The target is a terminase large subunit gp17-like C-terminal domain-containing protein from an unclassified Planctomycetota bacterium.

Target sequence: MMDWLFKSGSETRLVKRYQRLRQIGRQLNNETLPRYLPRSAFETCARKLGLWHRGTLVFDSEDEMGVLMDYCLHDFRPKAGNAVQQYAAEANPDPGSDEYAVLKAMLESFYTVVQVKRVVPGVGIGVADLWAPGCEYLLVDIGFSGSAREGWMLATRILPFAGFVTTSGTGLPVDAGTLKEIQRTILPRHRTDKDGRCQLHGGRQKAADLAAGIIRLCLSRHAMKRIRYVDAPRPPGG

Starting nanobody, numbered sequentially: DVQLVESGGGLVQPGGSLRLSCAASESLSNIEIMAWYRQGPGEQRELVAVITLNGETAYADSVKGRFTISRDNAKNMVYLLMSNLRPEDTAVYYCNRYQGGPWGQGTQVTVSS

A model of the two together, with the target as the first chain:
């Protein structure tokens, strides 16, 4: 009985914390971190992802633009580090702050394919990491919790926090055929420790090459579905 | 929140050109990514073009090679130069921060013979 009340209050606190972290993450992604991208970043990344067409960057949808931006911010790594590393070094936020938590999660982030195992309405989804068998996460995403179905697969960047994960805000739907192709061509990044616990770390492939390989396969197979995120509602008025 | 006012829309024949303008109430020097969106009849709003503070651009495939986004940070203006317009470009056009809000009234572009 009391356990039920604590769990309910825990979910409300989690959702409110998520909303604060998400707002900071959106501000960083859209306003702060792009300042650290050199002029060539869009072209370099677009070429890797198959979005560079006849001298210009072209997208079919906002989701593709979002995937490109995510890749640019995390996987384009000049000598000074990626955009997140450069900003984190300059900002040096208080370790107790929400900004610190977001930057730490971004620095520890990784690209993978997840499968929906359960839905937790109003909170998020339980997902299995198909790139790290045995690893499961609570992915907090209020909007996706309202639309997701068990068995759906998503290629996305996972931001790990204490006790839960989030996405970077954009993902690519993955169907079974696309998953088979990814599994045949791209090595898993997972390891378990000596006690069998999931470790979130890279394999032998560089993180940028892994992300590009997954993204390129998803885009080339046209397995596109719009992924809904409640914290970024569609604009009204039309 | 920045206030954004779109203008420059109108009625134009296929193959014609228009230049849309977006006036911002606050300095654009603090806004890294500006964007144009559009919403056609019965459609959802879609991203058309983006431009970063340092001038990097991206375009939807449907407008590539025909539309040019630019920004003048000293004048707090963002522009969309549209050429070789087609009937499917008929929409209300909005500017905003990339993935931002709130939205202005937009400016209507109608391409009709």
């Amino acid at each position: 009985m009391m356990d039920w009340l604590f769990k309910s209050g825990s979910e409300t606190r989690l959702v409110k914390r998520y909303q604060r972290l998400r707002q900071i993450g959106r501000q960083l992604n859209n306003e702060t971190l792009p300042r650290y991208l050199p002029r060539s970043a869009f072209e370099t990344c677009a070429r890797k992802l198959g979005l560079w067409h006849r001298g210009t960057l072209v997208f079919d949808s906002e989701d593709e633009m979002g995937v490109l931006m995510d890749y640019c911010l995390h996987d384009f790594r000049p000598k000074a580090g990626n955009a997140v590393q450069q900003y984190a070094a300059e900002a040096n936020p208080d370790p107790g702050s929400d900004e610190y938590a977001v930057l730490k999660a971004m620095l520890e982030s990784f690209y993978t394919v997840v499968q929906v195992k359960r839905v937790v309405p109003g909170v998020g989804i339980g997902v299995a990491d198909l790139w790290a068998p045995g690893c499961e996460y609570l992915l907090v995403d209020i909007g996706f919790s309202g639309s997701a179905r068990e068995g759906w697969m998503l290629a996305t960047r996972i931001l790990p926090f204490a006790g839960f994960v989030t996405t970077s805000g954009t993902g690519l739907p993955v169907d079974a055929g696309t998953l088979k192709e990814i599994q045949r061509t791209i090595l898993p990044r997972h390891r378990t420790d000596k006690d069998g616990r999931c470790q979130l770390h890279g394999g032998r492939q560089k993180a940028a090459d892994l992300a590009a390989g997954i993204i390129r396969l998803c885009l080339s197979r046209h397995a596109m579905k719009r992924i809904r995120y409640v914290d970024a509602p569609r604009p009204p008025g039309g | 929140d920045v206030q954004l006012v779109e203008s420059g829309g109108g009625l134009v024949q296929p193959g014609g050109s228009l230049r849309l303008s977006c006036a911002a109430s606050e300095s654009l020097s603090n806004i890294e990514i500006m964007a144009w969106y559009r919403q056609g009849p019965g459609e959802q709003r879609e991203l058309v073009a983006v431009i970063t503070l340092n001038g990097e651009t991206a375009y939807a495939d449907s407008v590539k090679g025909r539309f040019t986004i630019s920004r003048d940070n000293a004048k707090n203006m963002v522009y969309l130069l549209m050429s070789n317009l087609r009937p499917e470009d008929t929409a209300v056009y909005y500017c905003n921060r990339y993935q931002g809000g709130p939205w202005g009234q937009g400016t209507q572009v109608t391409v009709s013979s």

All structures and outcomes here are computed predictions, and none has been checked by experiment.

Problem: What does A58→I do in the binder's CDR2?

Solution: It is predicted to be harmful, so alanine stays. A58 rests against target L57 and F59, and isoleucine also reaches F42 and M65. More contact need not mean a better fit: the branched side chain may crowd this spot.

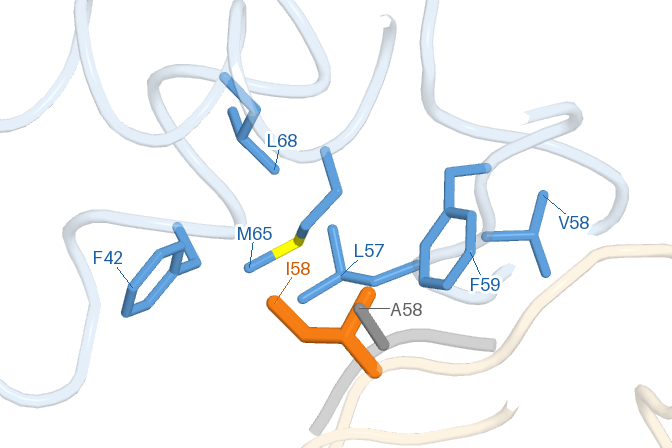
A58→I near target L57, F59 and M65, with the old side chain gray, the new one orange and target residues blue. The close-ups each come from a single predicted structure, whose polar contacts are dashed; only those that persist from model to model count as bonds in the text.

Problem: How does E32→Q/T52→F, in CDR1 and CDR2, fare?

Solution: This variant is predicted to bind more tightly and becomes the best design so far. Q32 gives up a salt bridge to target R35 but still lies against P34 and R35, and adds a backbone hydrogen bond to E31. T52 touches only target F42, whereas phenylalanine spans F42, M65 and M69, a greasy patch suited to an aromatic ring. Binder Y37 also gains a hydrogen bond to target E62. Neither mutation can be credited alone.

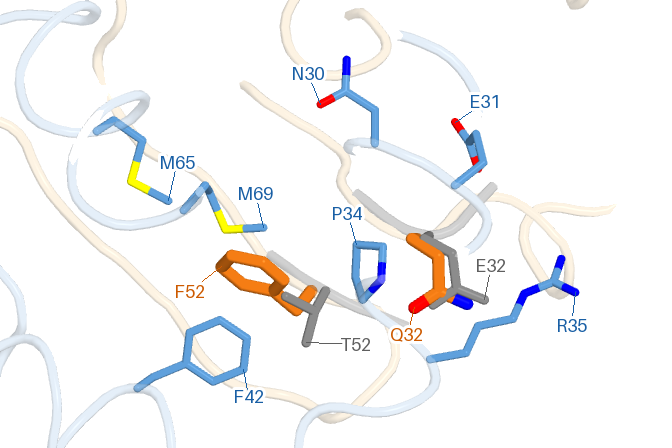
E32→Q/T52→F with target E31, P34, R35, F42, M65 and M69.

Problem: What follows from I33→V/A58→S, in CDR1 and CDR2?

Solution: The pair is predicted to be very harmful and is dropped. No reliable binding arrangement emerges. Valine shortens a side chain that only grazes target N30, P34 and M69, while serine brings a hydroxyl to nonpolar L57 and F59. Either could be responsible.

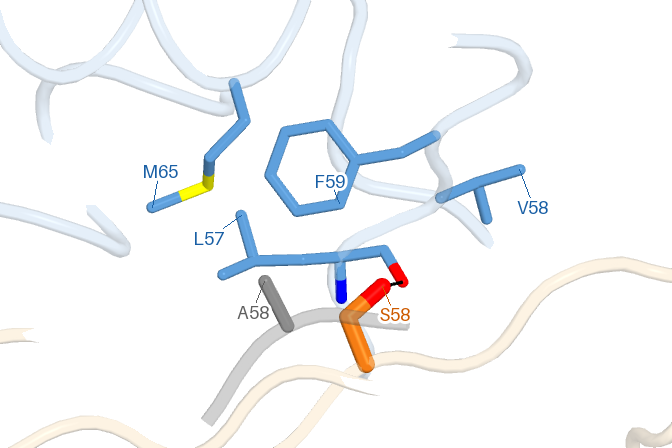
A58→S beside target L57, V58, F59 and M65.

Problem: Does Q99→R in CDR3 change anything?

Solution: It is predicted to be harmless but no improvement, so glutamine stays. Arginine keeps the backbone hydrogen bond to target R26 and trades a hydrogen bond to N30 for a salt bridge with E62. The two polar interactions may be worth about the same.

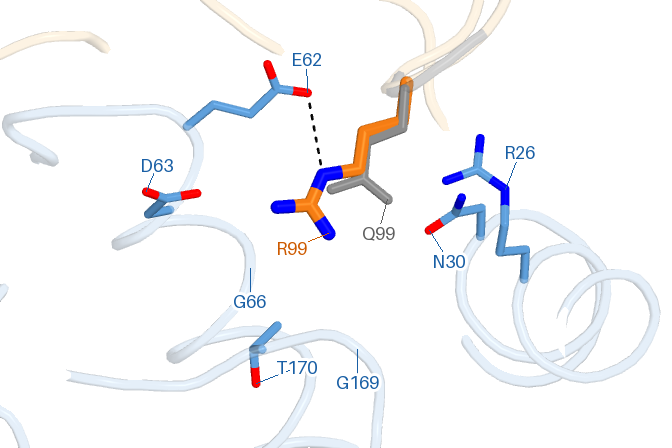
Q99→R among target R26, N30 and E62.

Problem: What happens with F52→R/A58→S, both in CDR2?

Solution: The variant is predicted to bind much more weakly and is discarded. Its position on the target becomes uncertain. Arginine puts a charge where the ring covers target F42, M65 and M69, and serine again adds polarity beside L57 and F59. Both plausibly suit these surfaces poorly, but their effects cannot be separated.

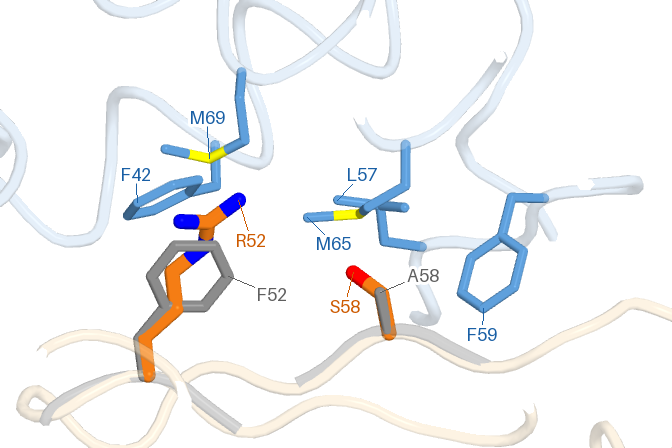
F52→R/A58→S laid onto the earlier design's pose, near target F42, L57, F59, M65 and M69.

Problem: What is the effect of G100→I in CDR3?

Solution: The mutation is predicted to be helpful and is carried forward. Glycine makes no lasting contact, while isoleucine leans on target N30, probably covering helix surface that glycine leaves bare. Its neighbors adjust: binder Q99 switches its hydrogen bond from target N30 to E62, and binder Y98 loses one to the backbone of target G66.

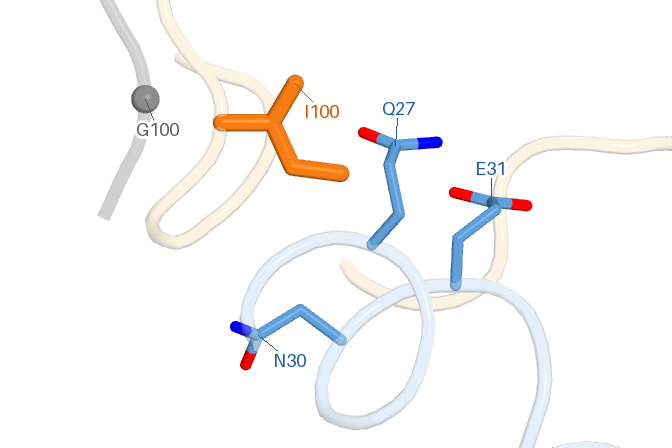
G100→I beside target Q27, N30 and E31.

Problem: How does E56→P in CDR2 compare with the best design so far?

Solution: Tighter binding is predicted, and proline is kept. At this stage E56 lies against target F42 alone, whereas proline touches both R39 and F42. Binder N54 gains a hydrogen bond to the backbone of target L37, and binder I33 settles against P34. The rigid ring may steady the loop while offering a nonpolar face.

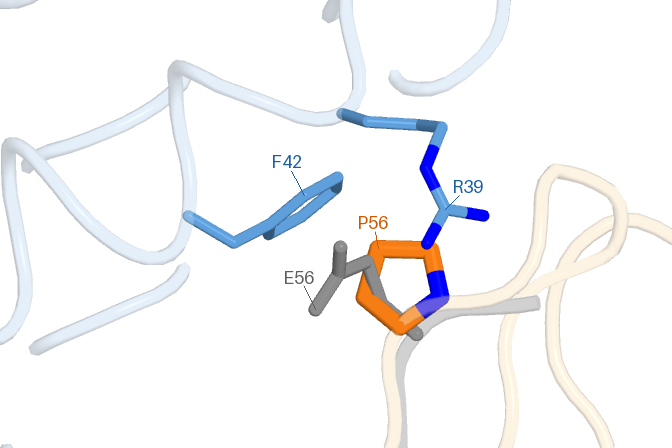
E56→P next to target R39 and F42.

Problem: What does Y98→N do in CDR3?

Solution: It is predicted to be very harmful, so tyrosine remains. Y98 lies across target N30, E62 and M65, and with asparagine no dependable complex is modelled. A short amide probably cannot replace the ring's broad surface.

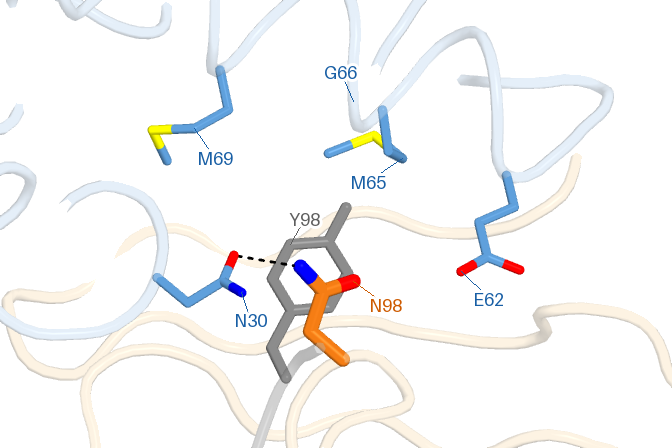
Y98→N among target N30, E62, M65, G66 and M69.

Problem: How does F52→T/R97→L, in CDR2 and CDR3, turn out?

Solution: This variant is predicted to bind far more weakly and is set aside. Threonine keeps contact with target F42 but loses M65 and M69. Leucine cannot form arginine's salt bridge with target E31 and merely brushes it. Binder I33 also leaves target N30 and P34. Both mutations remove interactions, and the share due to each is unknown.

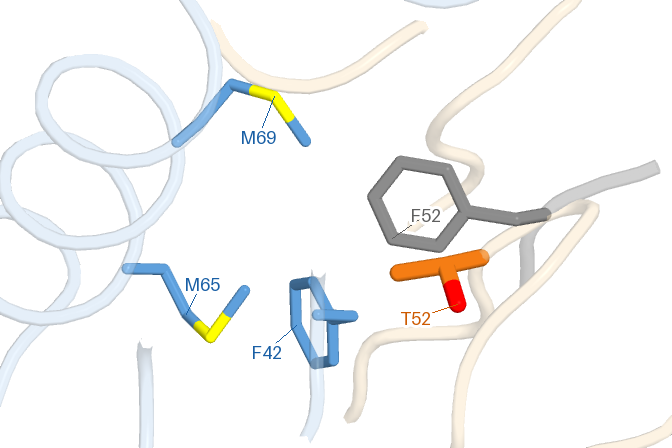
F52→T facing target F42, M65 and M69.

Problem: What about R97→H in CDR3?

Solution: Histidine is predicted to be harmful, and arginine is retained. The salt bridge to target E31 gives way to a faint contact, likely because histidine is shorter and mostly uncharged at neutral pH.

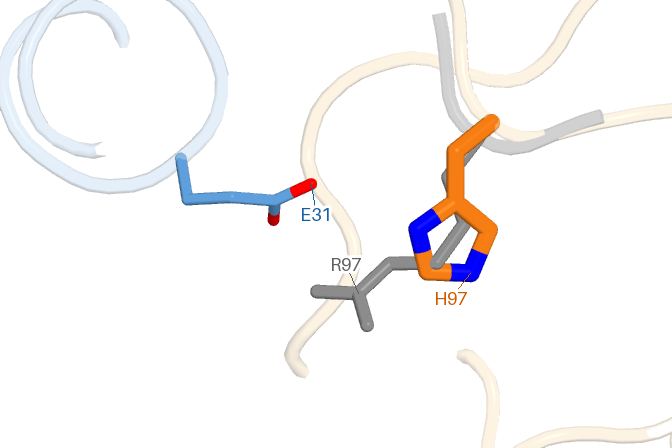
R97→H near target E31.

Problem: What does R97→K do at the same position?

Solution: Lysine is predicted to be harmless, with no advantage, so the design is unchanged. The salt bridge to target E31 survives, although binder Y98 loses contact with target M65, and binder I100 with target N30. Together with the histidine result, this suggests that a long, positive side chain is what counts.

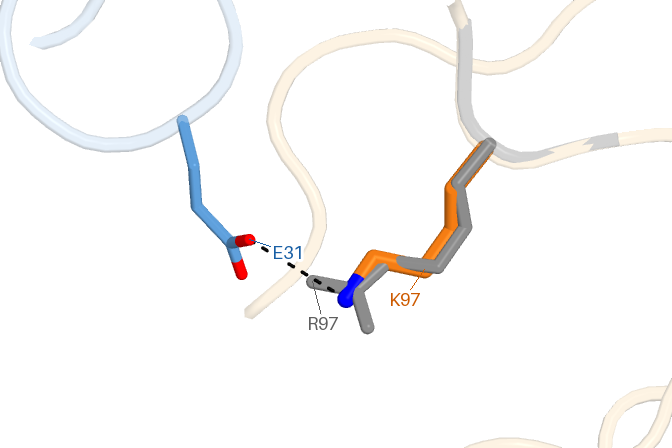
R97→K near target E31.

Problem: How does Q99→D in CDR3 fare?

Solution: The variant is predicted to bind more weakly and is not kept. Aspartate gains a salt bridge with target R26 and a hydrogen bond to N30, but places a negative charge near E62, to which glutamine donates a hydrogen bond. Binder Y37 also loses its hold on target E62. Since arginine is tolerated here, repulsion plausibly outweighs the new bonds.

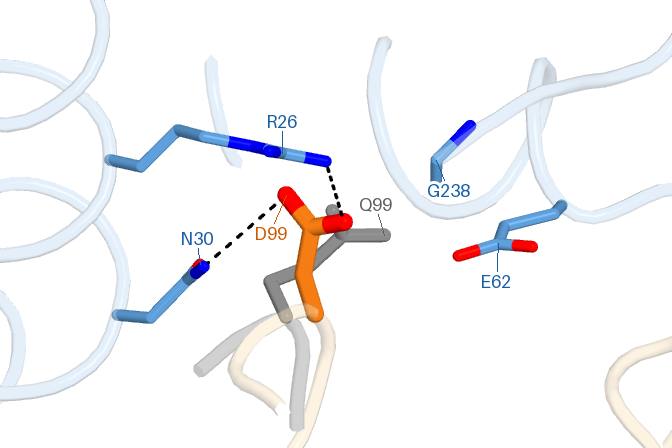
Q99→D among target R26, N30 and E62.

Problem: What comes of Y98→T in CDR3?

Solution: Much weaker binding is predicted, so tyrosine stays. As with asparagine, the binder finds no convincing placement. Threonine retains a hydroxyl, but is presumably too small to span target N30, E62 and M65.

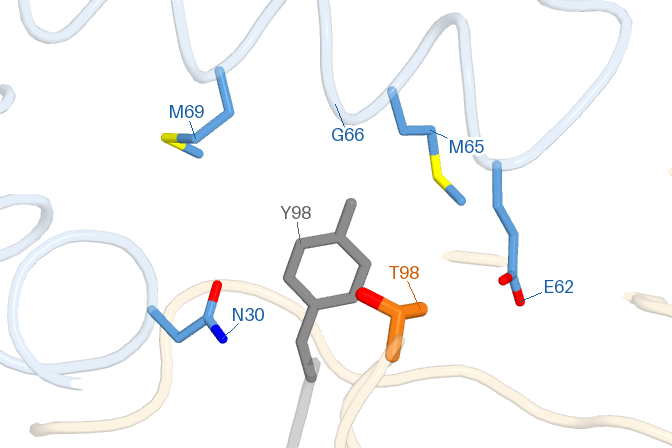
Y98→T with target N30, E62, M65, G66 and M69.

Problem: What is the effect of A58→D in CDR2?

Solution: It is predicted to be very harmful and is rejected. Alanine now nestles against target L57, F59 and M65, and aspartate yields no trustworthy complex. Burying a charge there is probably costly. Given the isoleucine result, the site seems to favor something both small and nonpolar.

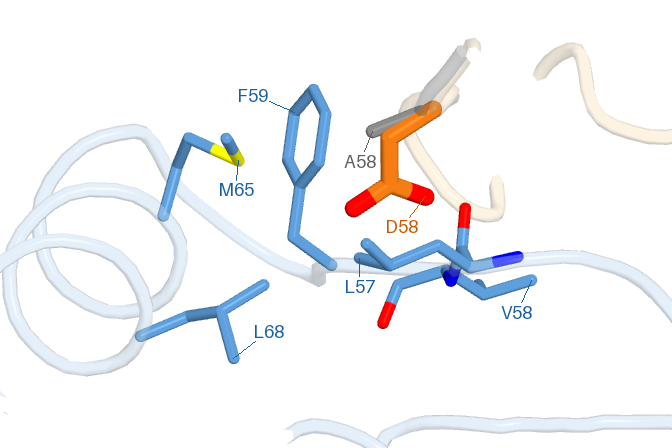
A58→D laid onto the earlier design's pose, beside target L57, F59 and M65.

Problem: What happens with R97→N/Y98→N in CDR3?

Solution: The pair is predicted to bind far more weakly and is dropped. No clear binding mode remains once the charge facing target E31 and the ring across N30, E62 and M65 are gone. Y98→N alone is already predicted to be very harmful, so this says little about position 97.

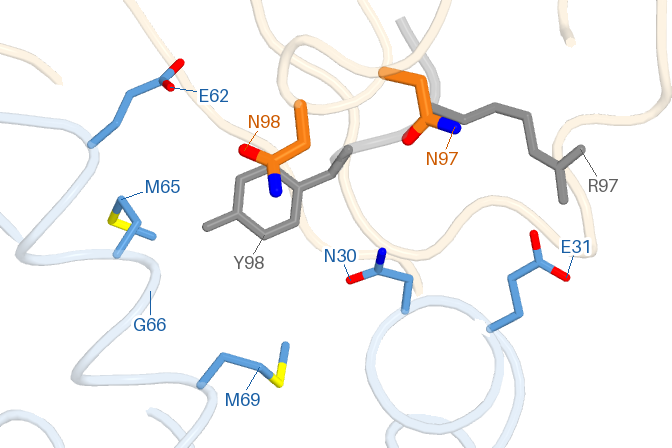
R97→N/Y98→N near target N30, E31, E62 and M65.

The best design overall carries E32→Q/T52→F/E56→P/G100→I. It is predicted to bind much more tightly than the starting nanobody, with a confidently modelled interface.

Final sequence: DVQLVESGGGLVQPGGSLRLSCAASESLSNIQIMAWYRQGPGEQRELVAVIFLNGPTAYADSVKGRFTISRDNAKNMVYLLMSNLRPEDTAVYYCNRYQIGPWGQGTQVTVSS

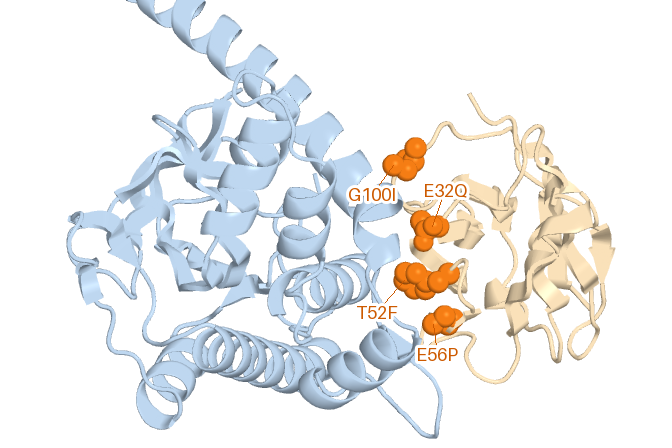
The final complex, with the target pale blue, the binder pale orange and side chains that differ from the start as orange spheres.

For this target, the predictions favor nonpolar cover over F42, F59, M65 and M69. The binder supplies it through L47, V50, a small A58, P56 and the aromatic F52, whose benefit appears only alongside Q32. Binder Y59 and D61 add backbone hydrogen bonds to the target's L57–F59 strand.

In CDR3, the predictions favor arginine or lysine at 97 for target E31, a large ring such as tyrosine at 98, glutamine or arginine at 99 for target E62, and isoleucine over glycine at 100 against the helix bearing target N30. They argue against added bulk or negative charge at binder position 58, losing the positive charge at 97, small polar residues at 98, and an acidic residue at 99.